Side-chain swaps in a nanobody against a response regulator

The target was a response regulator from Alphaproteobacteria.

Target sequence: MTDVLSGRRILVVEDESLVAMLLETVLGDMGCDVVGPVSNIGDGLSAVAGEAALDAALLDVNVAGQEVFPIAEALQARGVPFVFSTGYGESGLPEHWRGHPTVQKPFTDTAIRDALMVAMDIRTA

Starting nanobody, numbered sequentially along its chain: QLQLVESGGGLVQAGGSMRLSCAASRNIDGYVVGWHRQAPGKQRELVAKILGDVTRYADSVKGRFTISRDNTKNTVYLQMNSLKVEDTAVYYCAAVNYYDYPTYWGQGTQVTVSS

All structures and binding effects here were computed rather than measured, and they may be mistaken.

1. The swap Y101H replaced a tyrosine in the nanobody's CDR3 loop with a smaller, more polar ring. Tyr101 had no assignable contacts, because the starting design could not be placed reliably on the target. The variant was expected to be a weaker binder, and the starting design remained the parent sequence, the base for the next swap. The variant's placement was also uncertain, so contacts could not explain the loss.

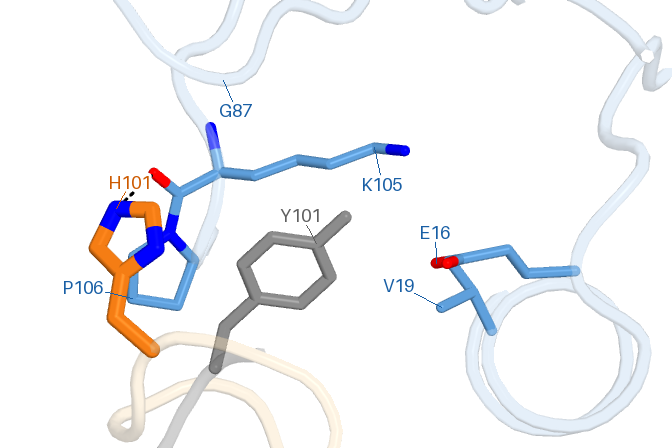
Y101H with target Glu16, Val19, Lys105 and Pro106, showing the old side chain in gray, the new one in orange and target residues in blue. Here and below, any dashes link polar atoms that lie close in one sampled model; the discussion ignores those that don't recur across predictions.

2. Y101K put a flexible, positively charged lysine at the same position, whose partners were still unknown. A weaker binder was expected, and the swap was dropped. No dependable model of the complex emerged to suggest why.

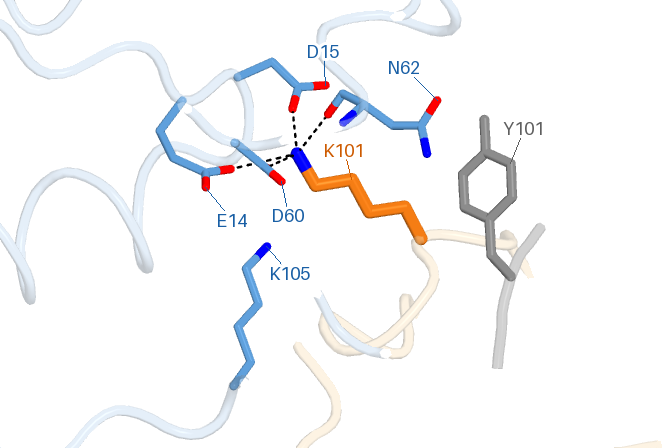
Y101K with target Glu14, Asp15, Asp60 and Lys105, the old binder laid onto the new pose.

3. G34S+D100N added a small hydroxyl side chain in CDR1 and removed a negative charge in CDR3. Neither original residue had defined contacts. The pair was expected to give a weaker binder and was not kept. The binding geometry stayed unresolved, and neither swap could be singled out.

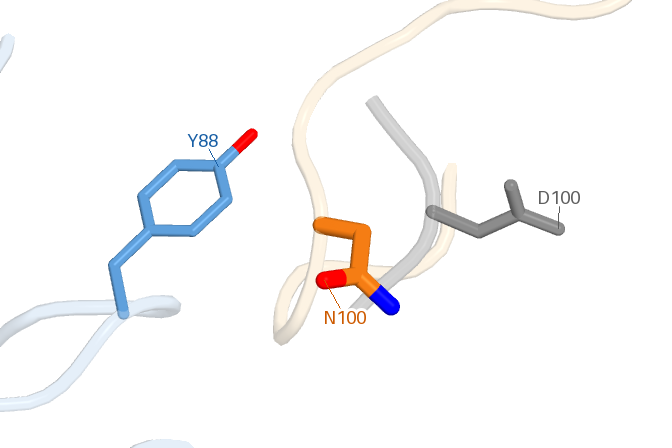
D100N with target Tyr88, the old binder laid onto the new pose.

4. V96Y exchanged a compact CDR3 valine, with no established partners, for a bulky aromatic residue. This variant was expected to be a weaker binder than the parent sequence, so Val96 stayed. Without a trustworthy placement, the cause remained open.

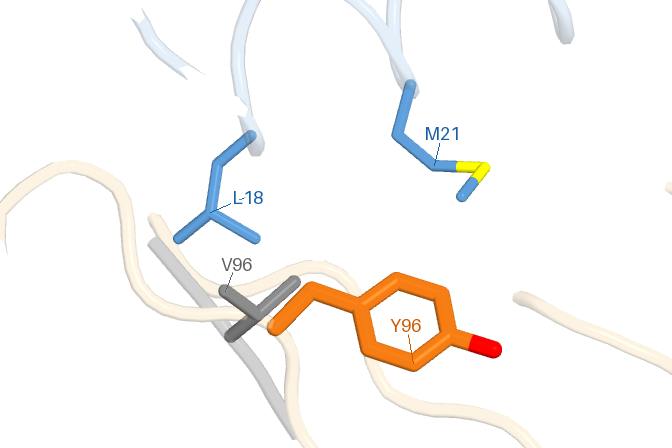
V96Y with target Leu18 and Met21, the old binder superimposed on the new pose.

5. P102I replaced a CDR3 proline, likewise without assignable contacts, with isoleucine. The result was expected to be a stronger binder and became the parent sequence. The nanobody now took a well-defined position, with Ile102 resting against target Pro106. The branched side chain may have supplied useful nonpolar contact, or removing proline's backbone constraint may have let the loop fit the target.

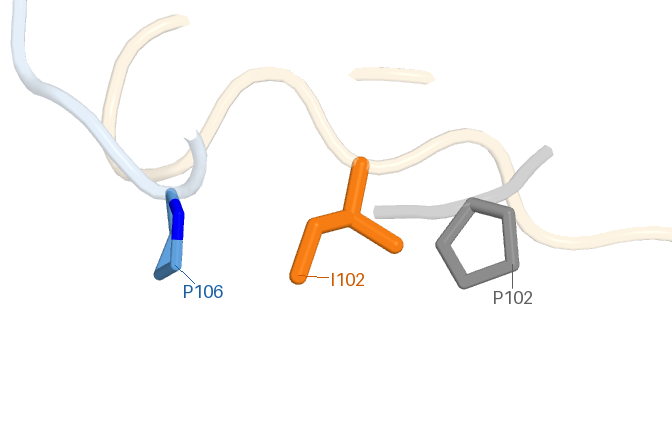
P102I with target Pro106.

6. D100M substituted methionine for Asp100, whose backbone formed a hydrogen bond with the backbone of target Phe107. The variant was expected to be a much weaker binder and was discarded. It no longer had a reliable placement. Since methionine could in principle make the same backbone bond, the aspartate side chain may have helped by shaping the loop.

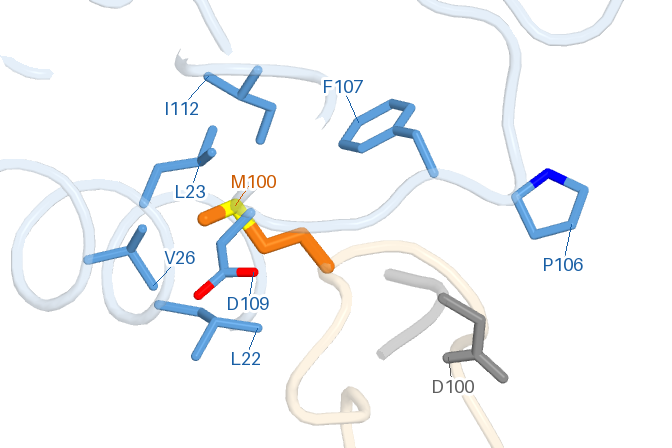
D100M with target Pro106, Phe107, Asp109 and nearby residues, the variant laid onto the earlier design's pose.

7. Y99N+Y101L changed two CDR3 tyrosines. Tyr99 only grazed target Phe107 and Thr108, whereas Tyr101 nestled among target Leu22, Leu23, Phe107, Thr108 and Ile112. A much weaker binder was expected, and the parent sequence stood. The new residues could not be located with confidence. Loss of the ring from that largely hydrophobic patch was a plausible cause, although this trial did not separate the swaps.

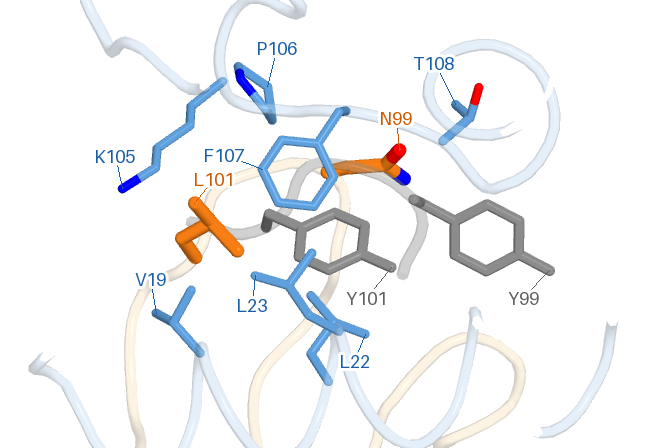
Y99N+Y101L with target residues including Leu22, Leu23, Phe107 and Thr108.

8. Y101E+I102D introduced acidic residues in place of Tyr101, which occupied that patch, and Ile102, which lay against target Pro106. Together they were expected to make a far weaker binder, and neither was retained. The modelled complex became uncertain. Carboxylates are costly to remove from water, so they probably suited these nonpolar surfaces poorly, though the share of each was unknown.

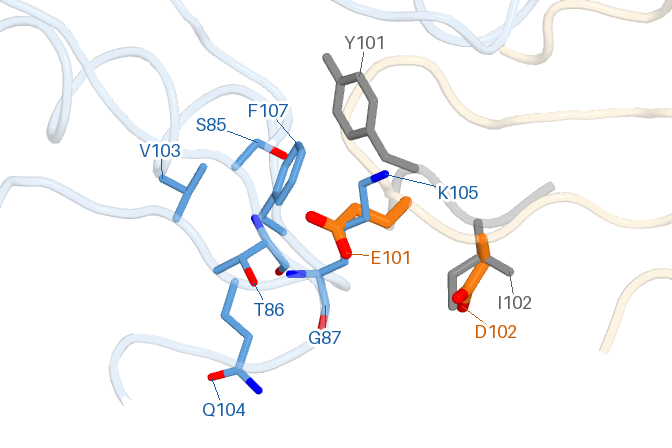
Y101E+I102D with target Val103, Gln104, Lys105, Phe107 and nearby residues, the variant laid onto the earlier design's pose.

9. V96M+Y99T altered Val96, which sat against Leu18, Val19 and Leu22 on a target helix, and Tyr99, at the edge of target Phe107 and Thr108. The variant was expected to be a much weaker binder and was set aside. No reliable binding arrangement remained. Methionine may have been too long for valine's space, but an effect of Y99T could not be excluded.

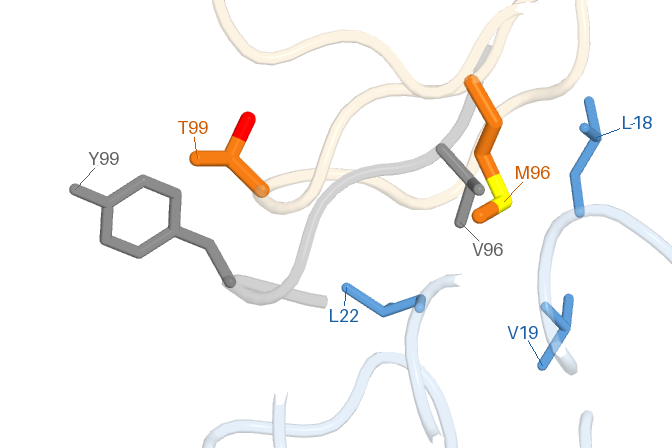
V96M+Y99T with target Leu18, Val19 and Leu22.

10. Y98S shrank a CDR3 tyrosine that leaned on target Leu22 to serine. This design was expected to be a much stronger binder and became the parent sequence, now carrying P102I and Y98S. Ser98 still touched Leu22, while the binder's Tyr101 gained contact with target Lys105, including a backbone hydrogen bond. Removing the bulky ring probably allowed the neighboring stretch of loop to settle more closely onto the target.

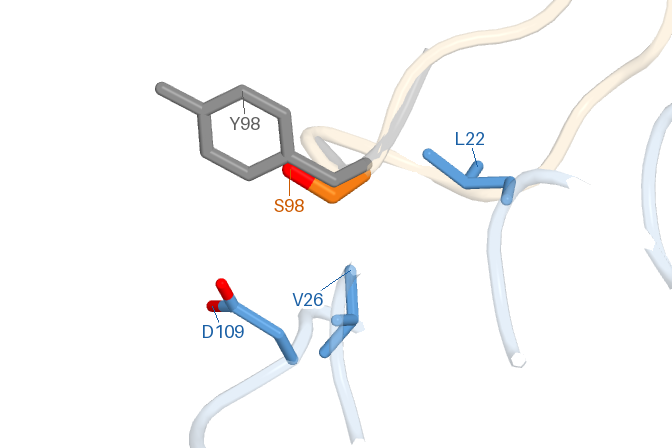
Y98S with target Leu22, Val26 and Asp109.

11. A94L enlarged Ala94, at the base of CDR3, which made only glancing contact with target Leu18. The expectation was a much weaker binder, so alanine stayed. Leu94 also only brushed Leu18, and the binder's Tyr101 lost both its contact and its hydrogen bond with target Lys105. The added bulk seemed to shift the loop without offering any new packing in return.

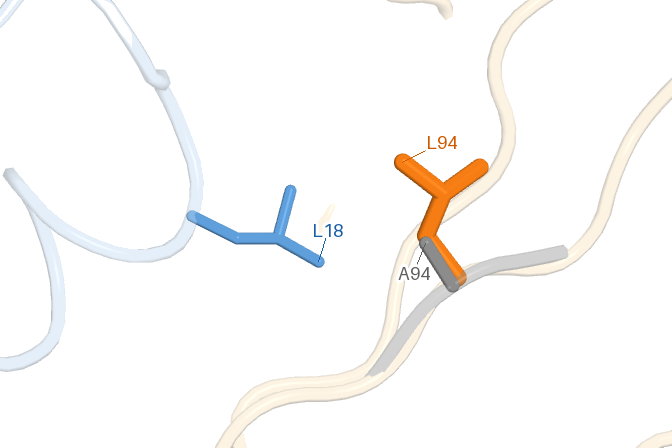
A94L with target Leu18.

12. Y101D placed aspartate where Tyr101 contacted target Leu22, Leu23, Lys105, Phe107 and Ile112 and made the backbone hydrogen bond to Lys105. The variant was expected to be a far weaker binder and was not carried forward. Its position on the target became uncertain. Despite the nearby lysine, a short, charged side chain apparently could not stand in for a ring among mostly hydrophobic neighbors.

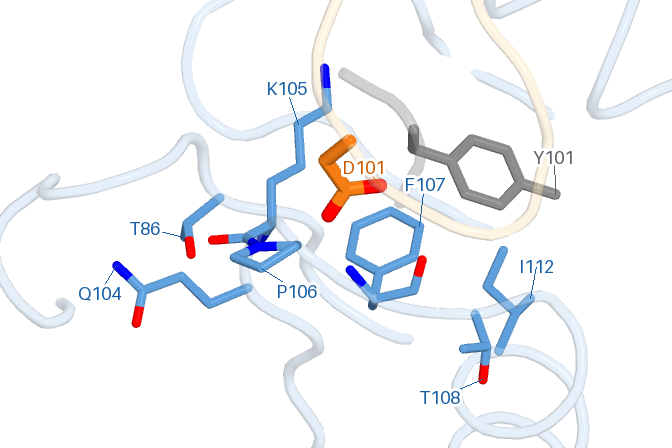
Y101D with target Lys105, Phe107, Ile112 and nearby residues, the variant laid onto the earlier design's pose.

13. V33M+K49Y combined swaps in CDR1 and CDR2. Val33 lightly touched target Leu18, while Lys49 lay along target Leu18 and Met21 and formed hydrogen bonds with target Ser17, including its backbone. A weaker binder was expected, leaving the parent sequence unchanged. Met33 remained marginal, and Tyr49 kept the nonpolar contacts but lost the bonds to Ser17. Elsewhere, the binder's Ser98 gained a backbone hydrogen bond with target Asp109, and its Ile102 made firmer contact with target Pro106. The loss at Ser17 may have outweighed these gains, although neither swap was tested alone.

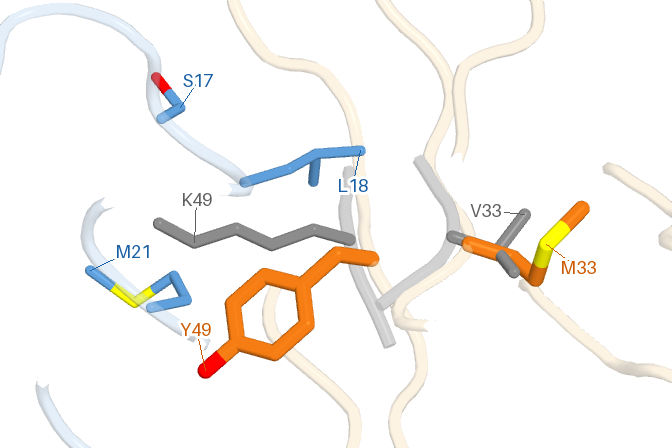
V33M+K49Y with target Ser17, Leu18 and Met21.

14. Y101L, now on its own, put leucine in place of the ring lying among target Leu22, Leu23, Lys105, Phe107 and Ile112. The variant was expected to be a much weaker binder and was dropped. It could not be positioned reliably. Hydrophobicity alone therefore seemed insufficient here, and the site probably needed the reach and flat face of a large aromatic side chain.

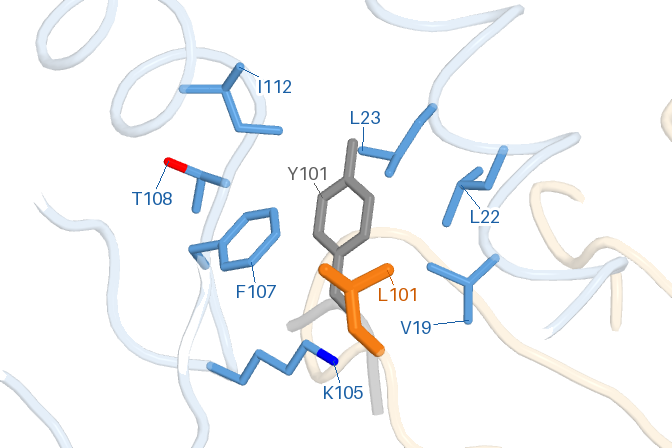
Y101L with target residues including Leu22, Leu23, Phe107 and Ile112.

15. G34A added a methyl group to Gly34 in CDR1, which scarcely reached target Leu18. A much weaker binder was expected, and glycine was retained. Ala34 did press against Leu18, and the binder's Ile102 settled against target Pro106. However, the binder's His36 and Lys49 lost their packing with Leu18, and its Leu46 lost contact with target Ser17. The methyl group probably held the target helix away from the surrounding surface, so that a local gain cost more than it supplied.

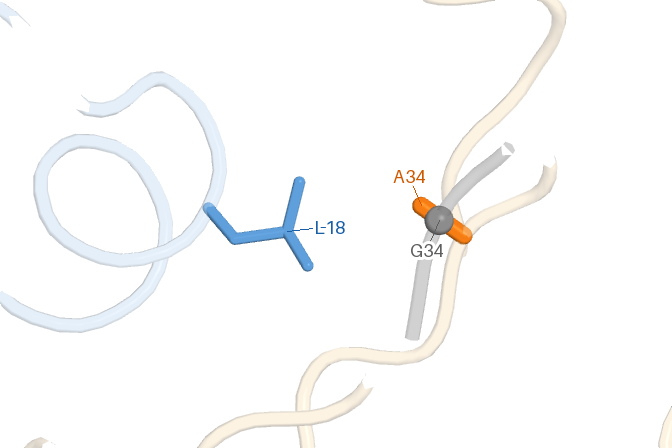
G34A with target Leu18.

16. G30N+Y101F changed Gly30 in CDR1, which had no consistent target contact, and removed the hydroxyl from Tyr101, which touched target Leu22, Leu23, Lys105, Phe107 and Ile112. The pair was expected to give a stronger binder, and both swaps entered the parent sequence. Asn30 made no lasting contact, while Phe101 kept the tyrosine's interactions and added target Thr108. The binder's Ser98 left target Leu22 and gained a backbone hydrogen bond with target Asp109, and its Ile102 rested against target Pro106. A less polar ring of similar shape plausibly suited the patch better, but a contribution from G30N could not be ruled out.

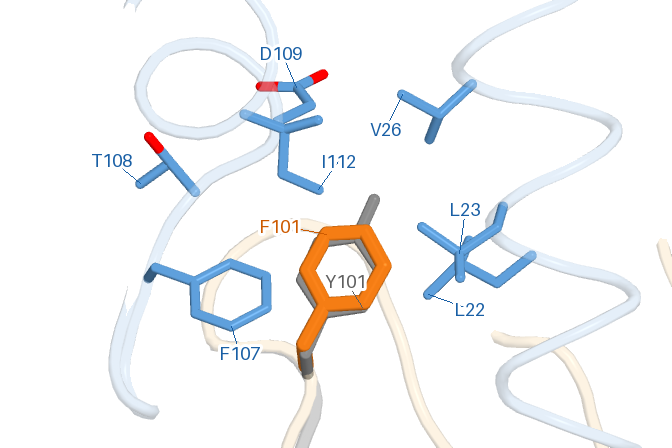
Y101F with target residues including Leu22, Leu23, Phe107, Thr108 and Ile112.

The best design overall carried G30N+Y98S+Y101F+P102I and was expected to be a much stronger binder than the starting nanobody.

Final sequence: QLQLVESGGGLVQAGGSMRLSCAASRNIDNYVVGWHRQAPGKQRELVAKILGDVTRYADSVKGRFTISRDNTKNTVYLQMNSLKVEDTAVYYCAAVNSYDFITYWGQGTQVTVSS

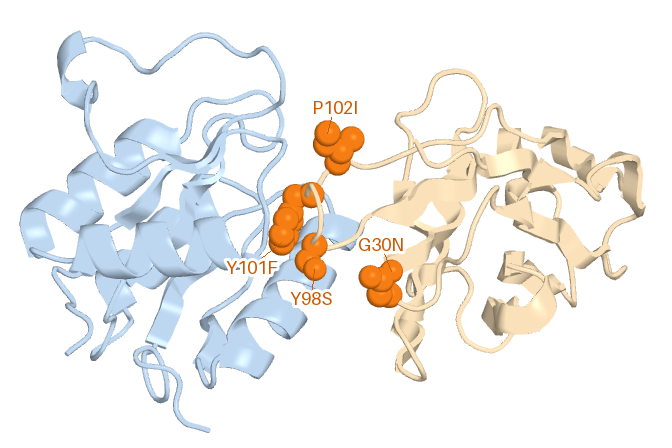
The whole final complex, with the target in pale blue, the binder in pale orange and the side chains that differ from the start as orange spheres.

The predictions favored a binder that covered the target helix around Leu18 and Leu22 and ran CDR3 alongside the target stretch from Lys105 to Asp109. Binder position 101 bridged the two and did best with phenylalanine or tyrosine. Nearby, the favored binder residues were a compact valine at 96 against the helix, a small serine at 98 and aspartate at 100, bonded through their backbones to target Asp109 and Phe107 respectively, and isoleucine at 102 against target Pro106. In the final model, the binder's Val32, His36, Leu46, Leu51 and Val54 also lined the helix, while its Lys49 and Thr103 formed hydrogen bonds with target Ser17 and Glu16 respectively.

The predictions disfavored charge, histidine or leucine at binder position 101, methionine at 100, and added bulk at 34 and 94, where glycine and alanine appeared to leave room for target Leu18. Less certainly, since the evidence came from a paired swap, they also favored keeping lysine at binder position 49 for its hydrogen bonds.